Designing a minibinder for a MaoC-like domain

The target is a MaoC-like domain-containing protein from Chloroflexota.

Target sequence: MQLGTTFTLRRVLTQDDFNRFAALSGDNNPIHVDPAFSARTAFGKTVAHGMFLYSLVCGLLATHFGNASQITQDLMFPNPSYVGEEVTVSLKVVEIKDSEARLETIVSKPSGEIGLQGETTIRWMAA

Starting binder sequence: MRLRIEIDVDGLGTLRVEPDDPDARVTIDNDPKARFSTALVESPDEIHLVIYDRRTGKLLPLRIQ

Co-folded model of the target and the binder:
């Protein structure tokens, strides 16, 4: 594993995604699940739960770093991510130290805006 | 809202979650004998459920595969 190594996943956000995540999480705020309600807000469309976006990051971590434990995660949700948008989920290795690595965790939108910004430190036992 | 999530701070696999919103409430269940630790972060505008799985050492994806 080298500095700058990047893994990505693209995913179109759907209303079904938001509805299923709401049911699973118990977060039924109408901004996520009620298009008519969201149409009356400044958002205009339903928006993803921040933790749904994070679940996509978790999927990439499980795929590419399945043998490592997380020590920290910082998360920010700078911009809403709307139904119908195709997001890019990325992990980028930004620091490697012995049995630890620091990864930039990003979910970006087609506009270039960031829907989820964060960083995780992982640890594993190297031989 | 920004969340800082820290795990294993005291070597017991405990979960700590610090939102940057002073009005947010955090409810943590950190029983060291349980497989999962959870934190519920609530504010008027946002709810976040954070789950840590001690068996895998990872924050748990909430999406059904």

All structures and effects on binding described here are computed predictions, not measurements.

Trial 1. The binder's R2 forms a salt bridge with target D74 and touches M76, L3 pairs its backbone with target L75, H48 rests on target M51 and F77, and P61 meets target C58. What would you expect from R2K+L3F+H48L+P61I?

Prediction: Expect much weaker binding. The variant has no reliable docked structure, so the loss cannot be traced to one substitution. The starting design remains the baseline.

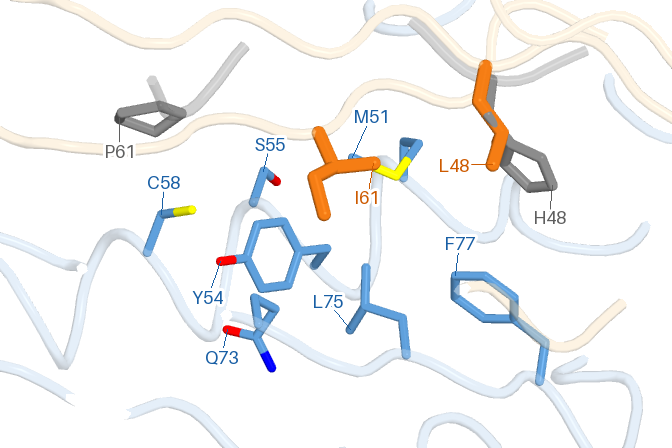
P61I and H48L are overlaid on the baseline pose near target M51, C58 and F77, with old side chains gray, new ones orange and target residues blue. Throughout, dashed lines are the polar contacts of just the one model drawn; the text goes by what most predictions agree on, which may be fewer bonds.

Trial 2. The binder's P61 sits in a loop against C58 on a target helix. Does P61E alone favour binding or disfavour it?

Prediction: It strongly disfavours it. No convincing pose emerges, and the substitution is dropped. A plausible reason is that glutamate brings a long, charged side chain to a snug, uncharged surface.

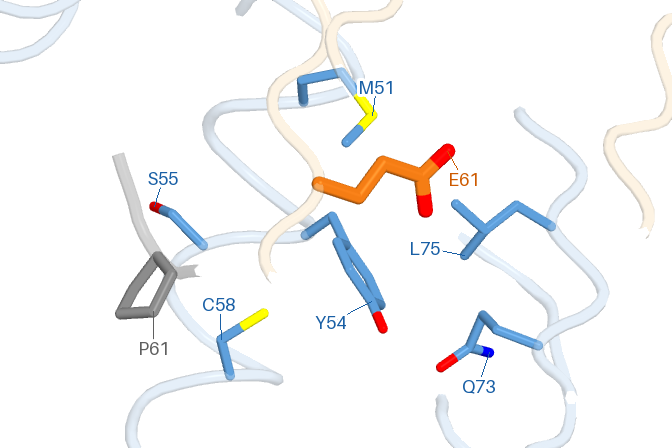
P61E is overlaid on the baseline pose beside target Y54, S55 and C58.

Trial 3. On the binder's first strand, L3 and I5 make backbone hydrogen bonds with target L75 and Q73. Binder L49 grazes target S25 and M51, while L62 lies against target F21 and L24. Does L3K+I5V+L49V+L62M leave binding intact?

Prediction: No, it badly impairs binding, and the baseline stands. The binder's placement becomes uncertain. Trimming two hydrophobic side chains and replacing another with a charge could weaken the binder's own fold as well as the interface.

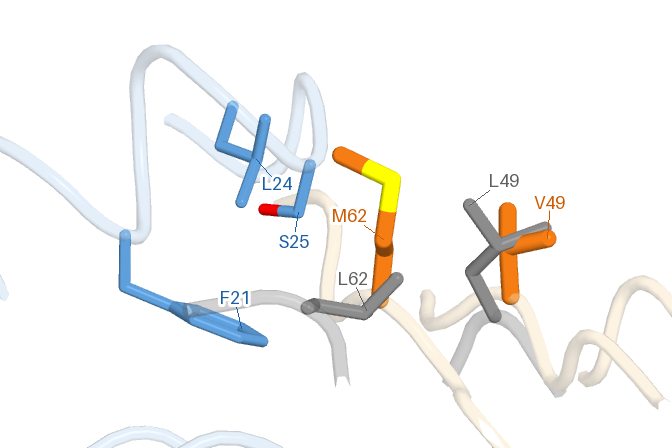
L62M and L49V are overlaid on the baseline pose near target F21, L24 and S25.

Trial 4. Binder V9 and R54 have no consistent contact with the target, whereas H48 touches target M51 and F77, and L62 touches target F21 and L24. Is V9P+H48F+R54K+L62P tolerated without loss of affinity?

Prediction: Yes, and affinity improves greatly, making this the new baseline. F48 keeps histidine's partners, P62 meets target F21 and S25, and P9 and K54 stay clear. Binder I7 gains target T72, while binder L59 stops packing against target Q70 and Q73. Phenylalanine may suit its greasy neighbours better than polar histidine, and proline may stiffen the loop, but the credit belongs to the set.

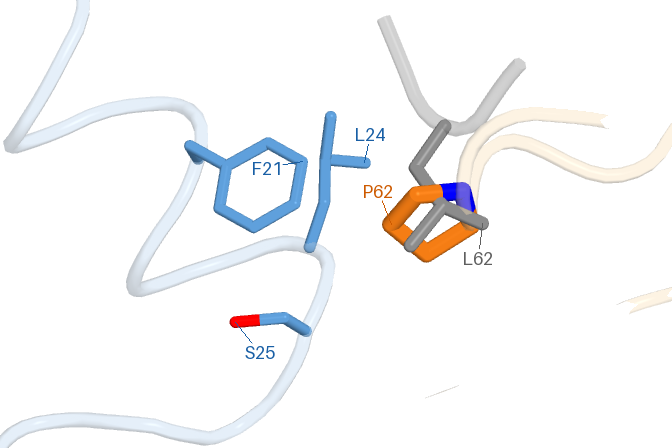
L62P is shown beside target F21, L24 and S25.

Trial 5. The binder's R4 brushes target Q73 and D74, I5 packs and pairs with target Q73, F48 covers target M51 and F77, and G57 bonds to the backbone of target Q70. Is R4Y+I5V+F48I+G57S harmful or helpful to the complex?

Prediction: Harmful, so the baseline stays. Y4 reaches target T72 and S57 reaches target S69, but V5 keeps only its backbone bond and I48 loses target F77. The smaller side chains at 5 and 48 may give up more than the new contacts supply.

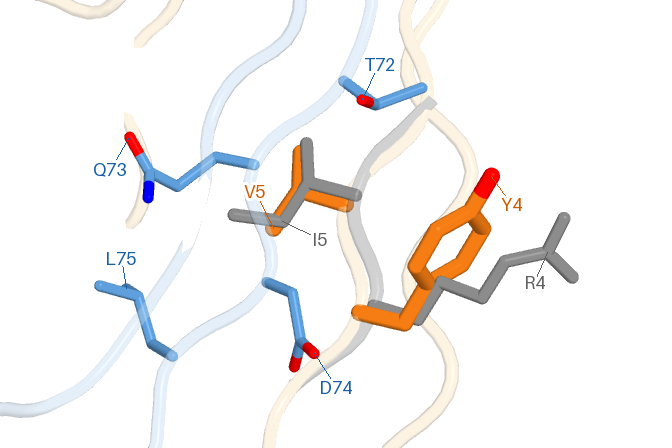
I5V and R4Y are shown along target T72, Q73, D74 and L75.

Trial 6. Binder L59 leans on target Y54 and hydrogen-bonds through its backbone to Q70. The binder's E6, T56 and R63 only skim the target, at I71, at A68 and S69, and at L24, respectively. Does E6D+T56S+L59A+R63E bind less well than the baseline?

Prediction: Yes, far less well, and it is set aside. There is no dependable pose to inspect. Removing leucine's bulk beside the target's tyrosine is one suspect, and reversing the charge at 63 is another.

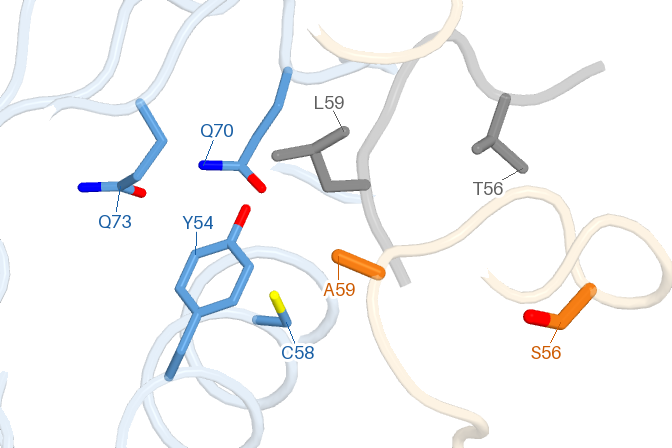
L59A and T56S are shown with target Y54, C58, Q70 and Q73.

Trial 7. The binder's I7 lies across target Q70, I71 and T72, pairing its backbone with I71. What would you expect from I7V?

Prediction: Expect weaker binding, so I7 stays in the baseline. Valine preserves the backbone pairing and the contacts with target Q70 and I71, but no longer reaches T72. In this setting, the missing methyl group may cost useful packing.

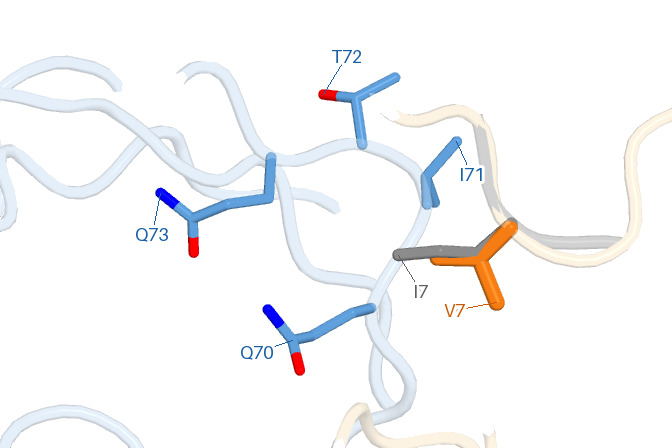
I7V is shown against target Q70, I71, T72 and Q73.

Trial 8. Q65, the binder's C-terminal residue, has no lasting contact with the target. Does Q65N favour binding or disfavour it?

Prediction: Neither, it seems. Asparagine finds no partner either, as might be expected of a similar, shorter amide on a free tail. The baseline is unchanged.

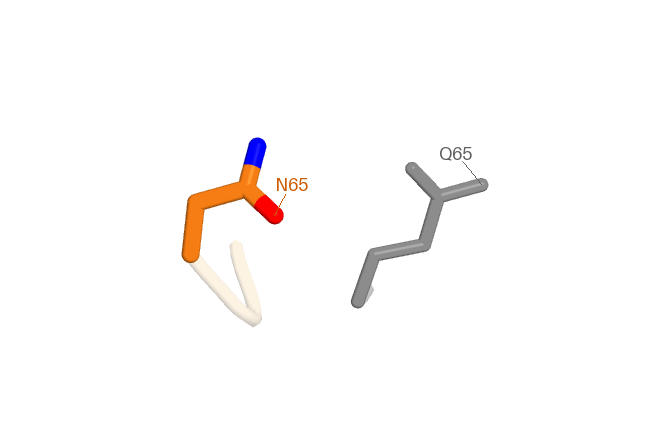
Q65N is shown with the old binder overlaid on the new pose and no target residue close enough to draw.

Trial 9. In the baseline, binder P61 touches target S55 and C58, and binder Q65 is free. Does P61A+Q65N leave binding intact?

Prediction: Yes, and it improves it, so both substitutions enter the baseline. A61 keeps only target S55, and N65 hydrogen-bonds to target R11. Binder F48 now extends to target Y54 and L75, and binder L59 packs against target Q70 again. Since Q65N alone was neutral, P61A is the likelier cause, although the two may cooperate. A small, uncharged residue could let its neighbours settle closer, which also fits the poor result with glutamate.

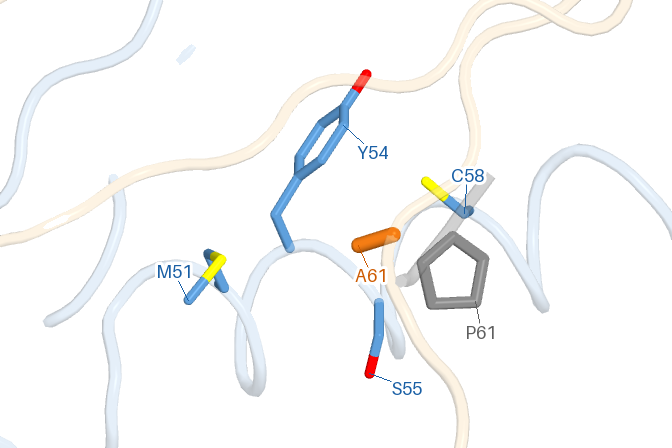
P61A is shown facing target M51, Y54, S55 and C58.

Trial 10. Binder F48 now sits among target G50, M51, Y54, L75 and F77. Binder L3 and G57 pair with the backbone of target L75 and Q70, and binder R63 lightly touches target L24 and the helix around C58. Is L3H+F48I+G57D+R63Q tolerated without loss of affinity?

Prediction: No, much affinity is lost, and the baseline holds. Both backbone pairings survive and D57 adds a hydrogen bond to target S69, but I48 retains only target M51. The salt bridge from binder R2 to target D74 also disappears. Isoleucine probably cannot fill the space of a flat aromatic ring, though it is not tested alone.

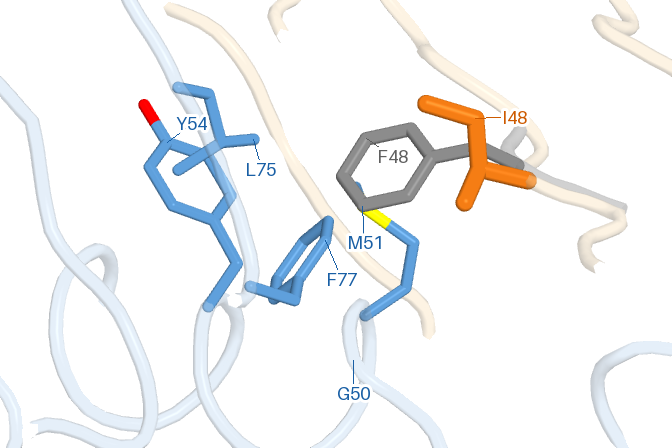
F48I is shown among target G50, M51, Y54, L75 and F77.

Trial 11. The binder's M1 grazes target L75, M76 and F77, while R63 skims target L24, S55, C58, G59 and A62. Is M1T+R63P harmful or helpful to the complex?

Prediction: Very harmful, and neither is kept. T1 makes the same light contacts as methionine, but P63 brushes only target L24. Binder K58 gains target L61 and Q70, while binder F48 loses target Y54 and L75. Proline directly after P62 may bend the tail in a way that unseats the surrounding interface.

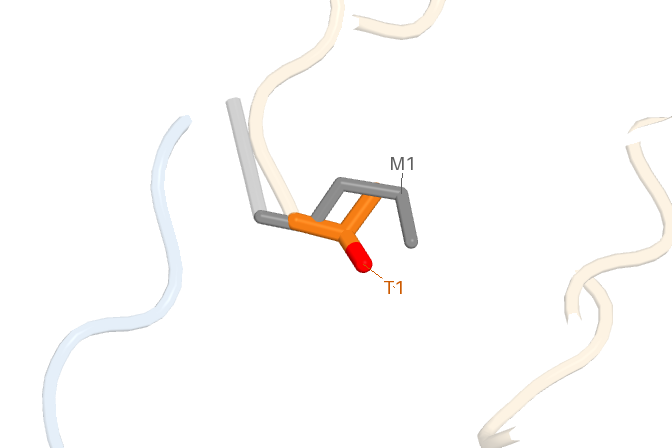
M1T is shown with no target residue near enough to draw.

Trial 12. S37 lies on the binder's fourth strand, without a steady target contact. Does S37A bind less well than the baseline?

Prediction: Yes, less well, so serine stays. Alanine makes no steady contact either, and the interface offers no explanation. The hydroxyl might matter within the binder itself.

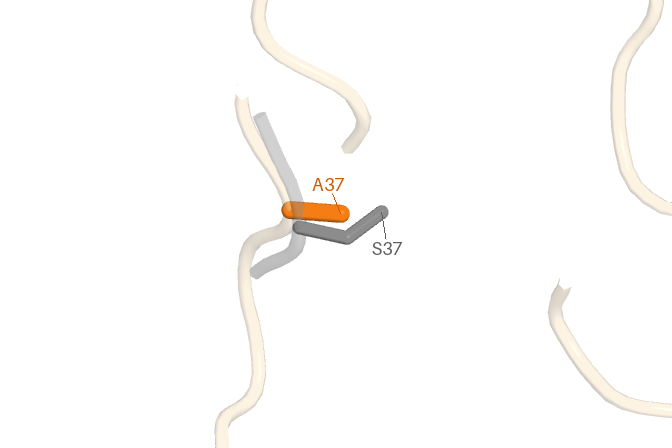
S37A is shown with no target residue in drawing range.

Trial 13. R16, on the binder's second strand, also has no regular partner on the target. What would you expect from R16K?

Prediction: Expect roughly unchanged binding. Lysine keeps the positive charge and stays off the interface. Binder K58 picks up target L61 without evident benefit, and the baseline remains.

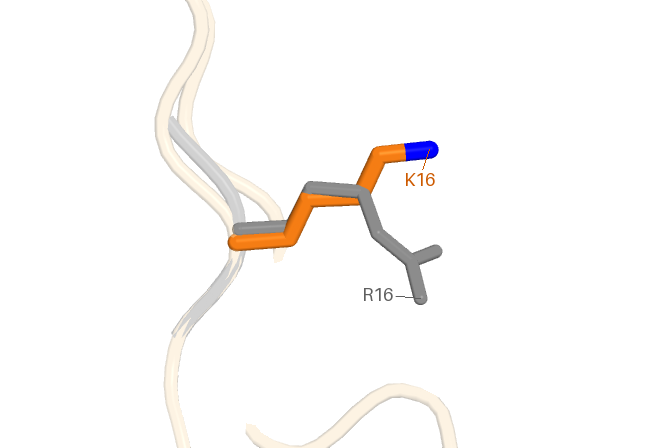
R16K is shown without any nearby target residue.

Trial 14. Binder L3 engages target L75 through its backbone, and the binder's loop residue D45 just reaches target N29. Does L3M+D45N favour binding or disfavour it?

Prediction: Neither, apparently, and the pair is not carried forward. Both contacts persist, and binder R4 gains a salt bridge with target D74. Methionine is probably accepted because it preserves both the backbone pairing and leucine's hydrophobic character.

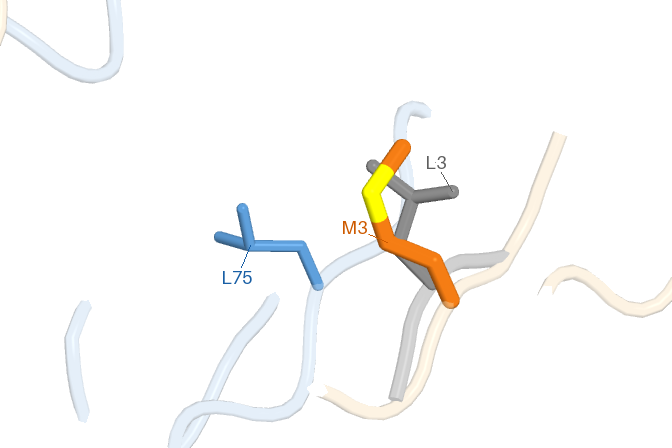
L3M is shown next to target L75.

Trial 15. The binder's L3 pairs with target L75, I7 spans target Q70 to T72, F48 fills the patch around target M51 and Y54, and A61 touches target S55. Does L3M+I7F+F48L+A61L leave binding intact?

Prediction: No, it severely impairs binding, so the baseline stands. M3 adds packing with target L75, F7 with Q73 and L61 with C58, but L48 keeps only target M51 and F77. Hydrogen bonds from binder G57 and K58 to target Q70 and F65 are lost. Extra bulk at 7 and 61 may push that binder strand out of position, so more contact need not mean a better fit.

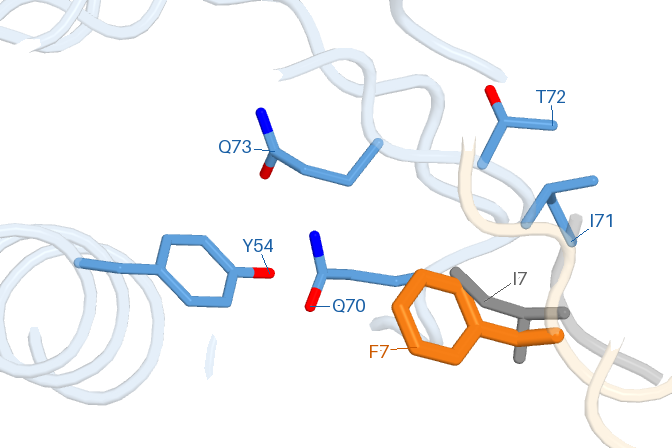
I7F is shown near target Y54, Q70, I71, T72 and Q73.

Trial 16. P44 is in a binder loop with no persistent target contact. Is P44A tolerated without loss of affinity?

Prediction: Yes, with affinity about the same. A44 also stays clear of the target, suggesting that this loop can do without proline's rigidity. The baseline keeps P44.

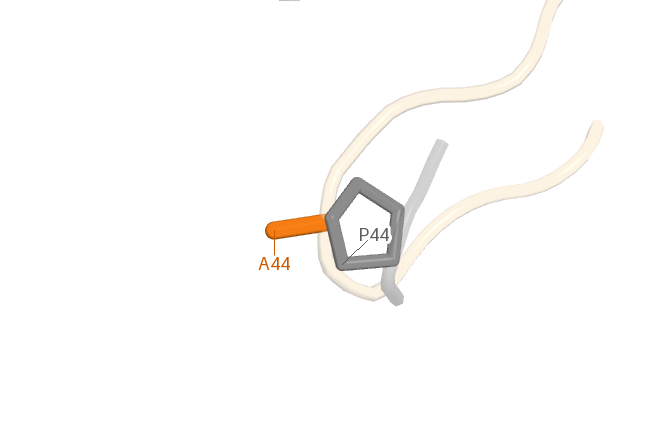
P44A is shown with no target residue close by.

Trial 17. Binder I7 still touches target Q70, I71 and T72, in a baseline that has acquired P61A+Q65N since trial 7. Is I7V harmful or helpful to the complex here?

Prediction: Helpful, and it joins the baseline. Valine again gives up target T72, but now binder R4 forms a salt bridge with target D74, and the backbone of binder D45 bonds to target N29. The binder may be seating itself slightly differently. That salt bridge also appeared in trial 14 without a gain, so the contacts only partly explain the reversal.

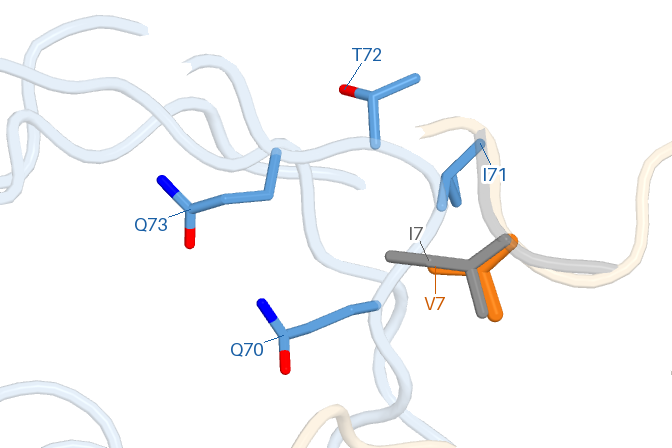
I7V is shown on this baseline beside target Q70, I71, T72 and Q73.

The best design overall carries I7V+V9P+H48F+R54K+P61A+L62P+Q65N. It has a confidently modelled interface and is predicted to bind much better than the starting design.

Final binder sequence: MRLRIEVDPDGLGTLRVEPDDPDARVTIDNDPKARFSTALVESPDEIFLVIYDKRTGKLLAPRIN

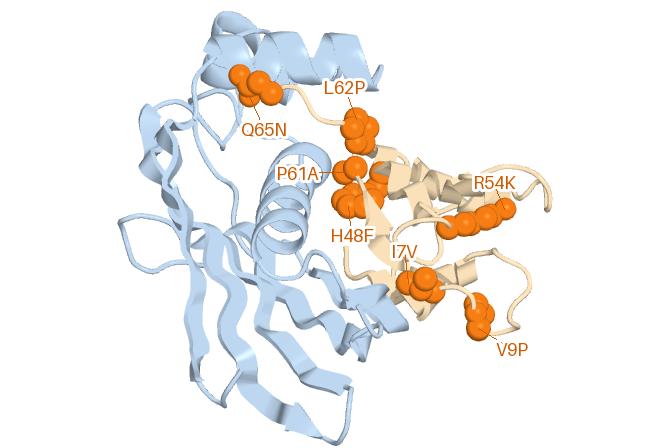
The final complex shows the target in pale blue, the binder in pale orange and the side chains that differ from the start as orange spheres.

The predictions favour a binder that pairs with the target's exposed strand, with binder L3, I5 and V7 bonding to the backbone of target L75, Q73 and I71. Binder R2 and R4 supply positive charge beside target D74, while binder G57, K58 and L59 hold the stretch from target F65 to Q70. Position 7 suits a branched hydrophobic residue, with the choice of valine or isoleucine depending on the rest of the design.

Against the target's helices, the predictions favour an aromatic ring at binder 48, between target M51, Y54 and F77, and a small, uncharged residue at 61, facing target S55. Binder P62 and I64 provide nonpolar cover around target F21. Glutamate at 61 is the clearest thing to avoid, and removing the serine at 37 also carries a predicted cost. Leucine or isoleucine at 48, bulky residues at 61 and replacements for R63 appear only in variants predicted to bind worse, though always alongside other substitutions.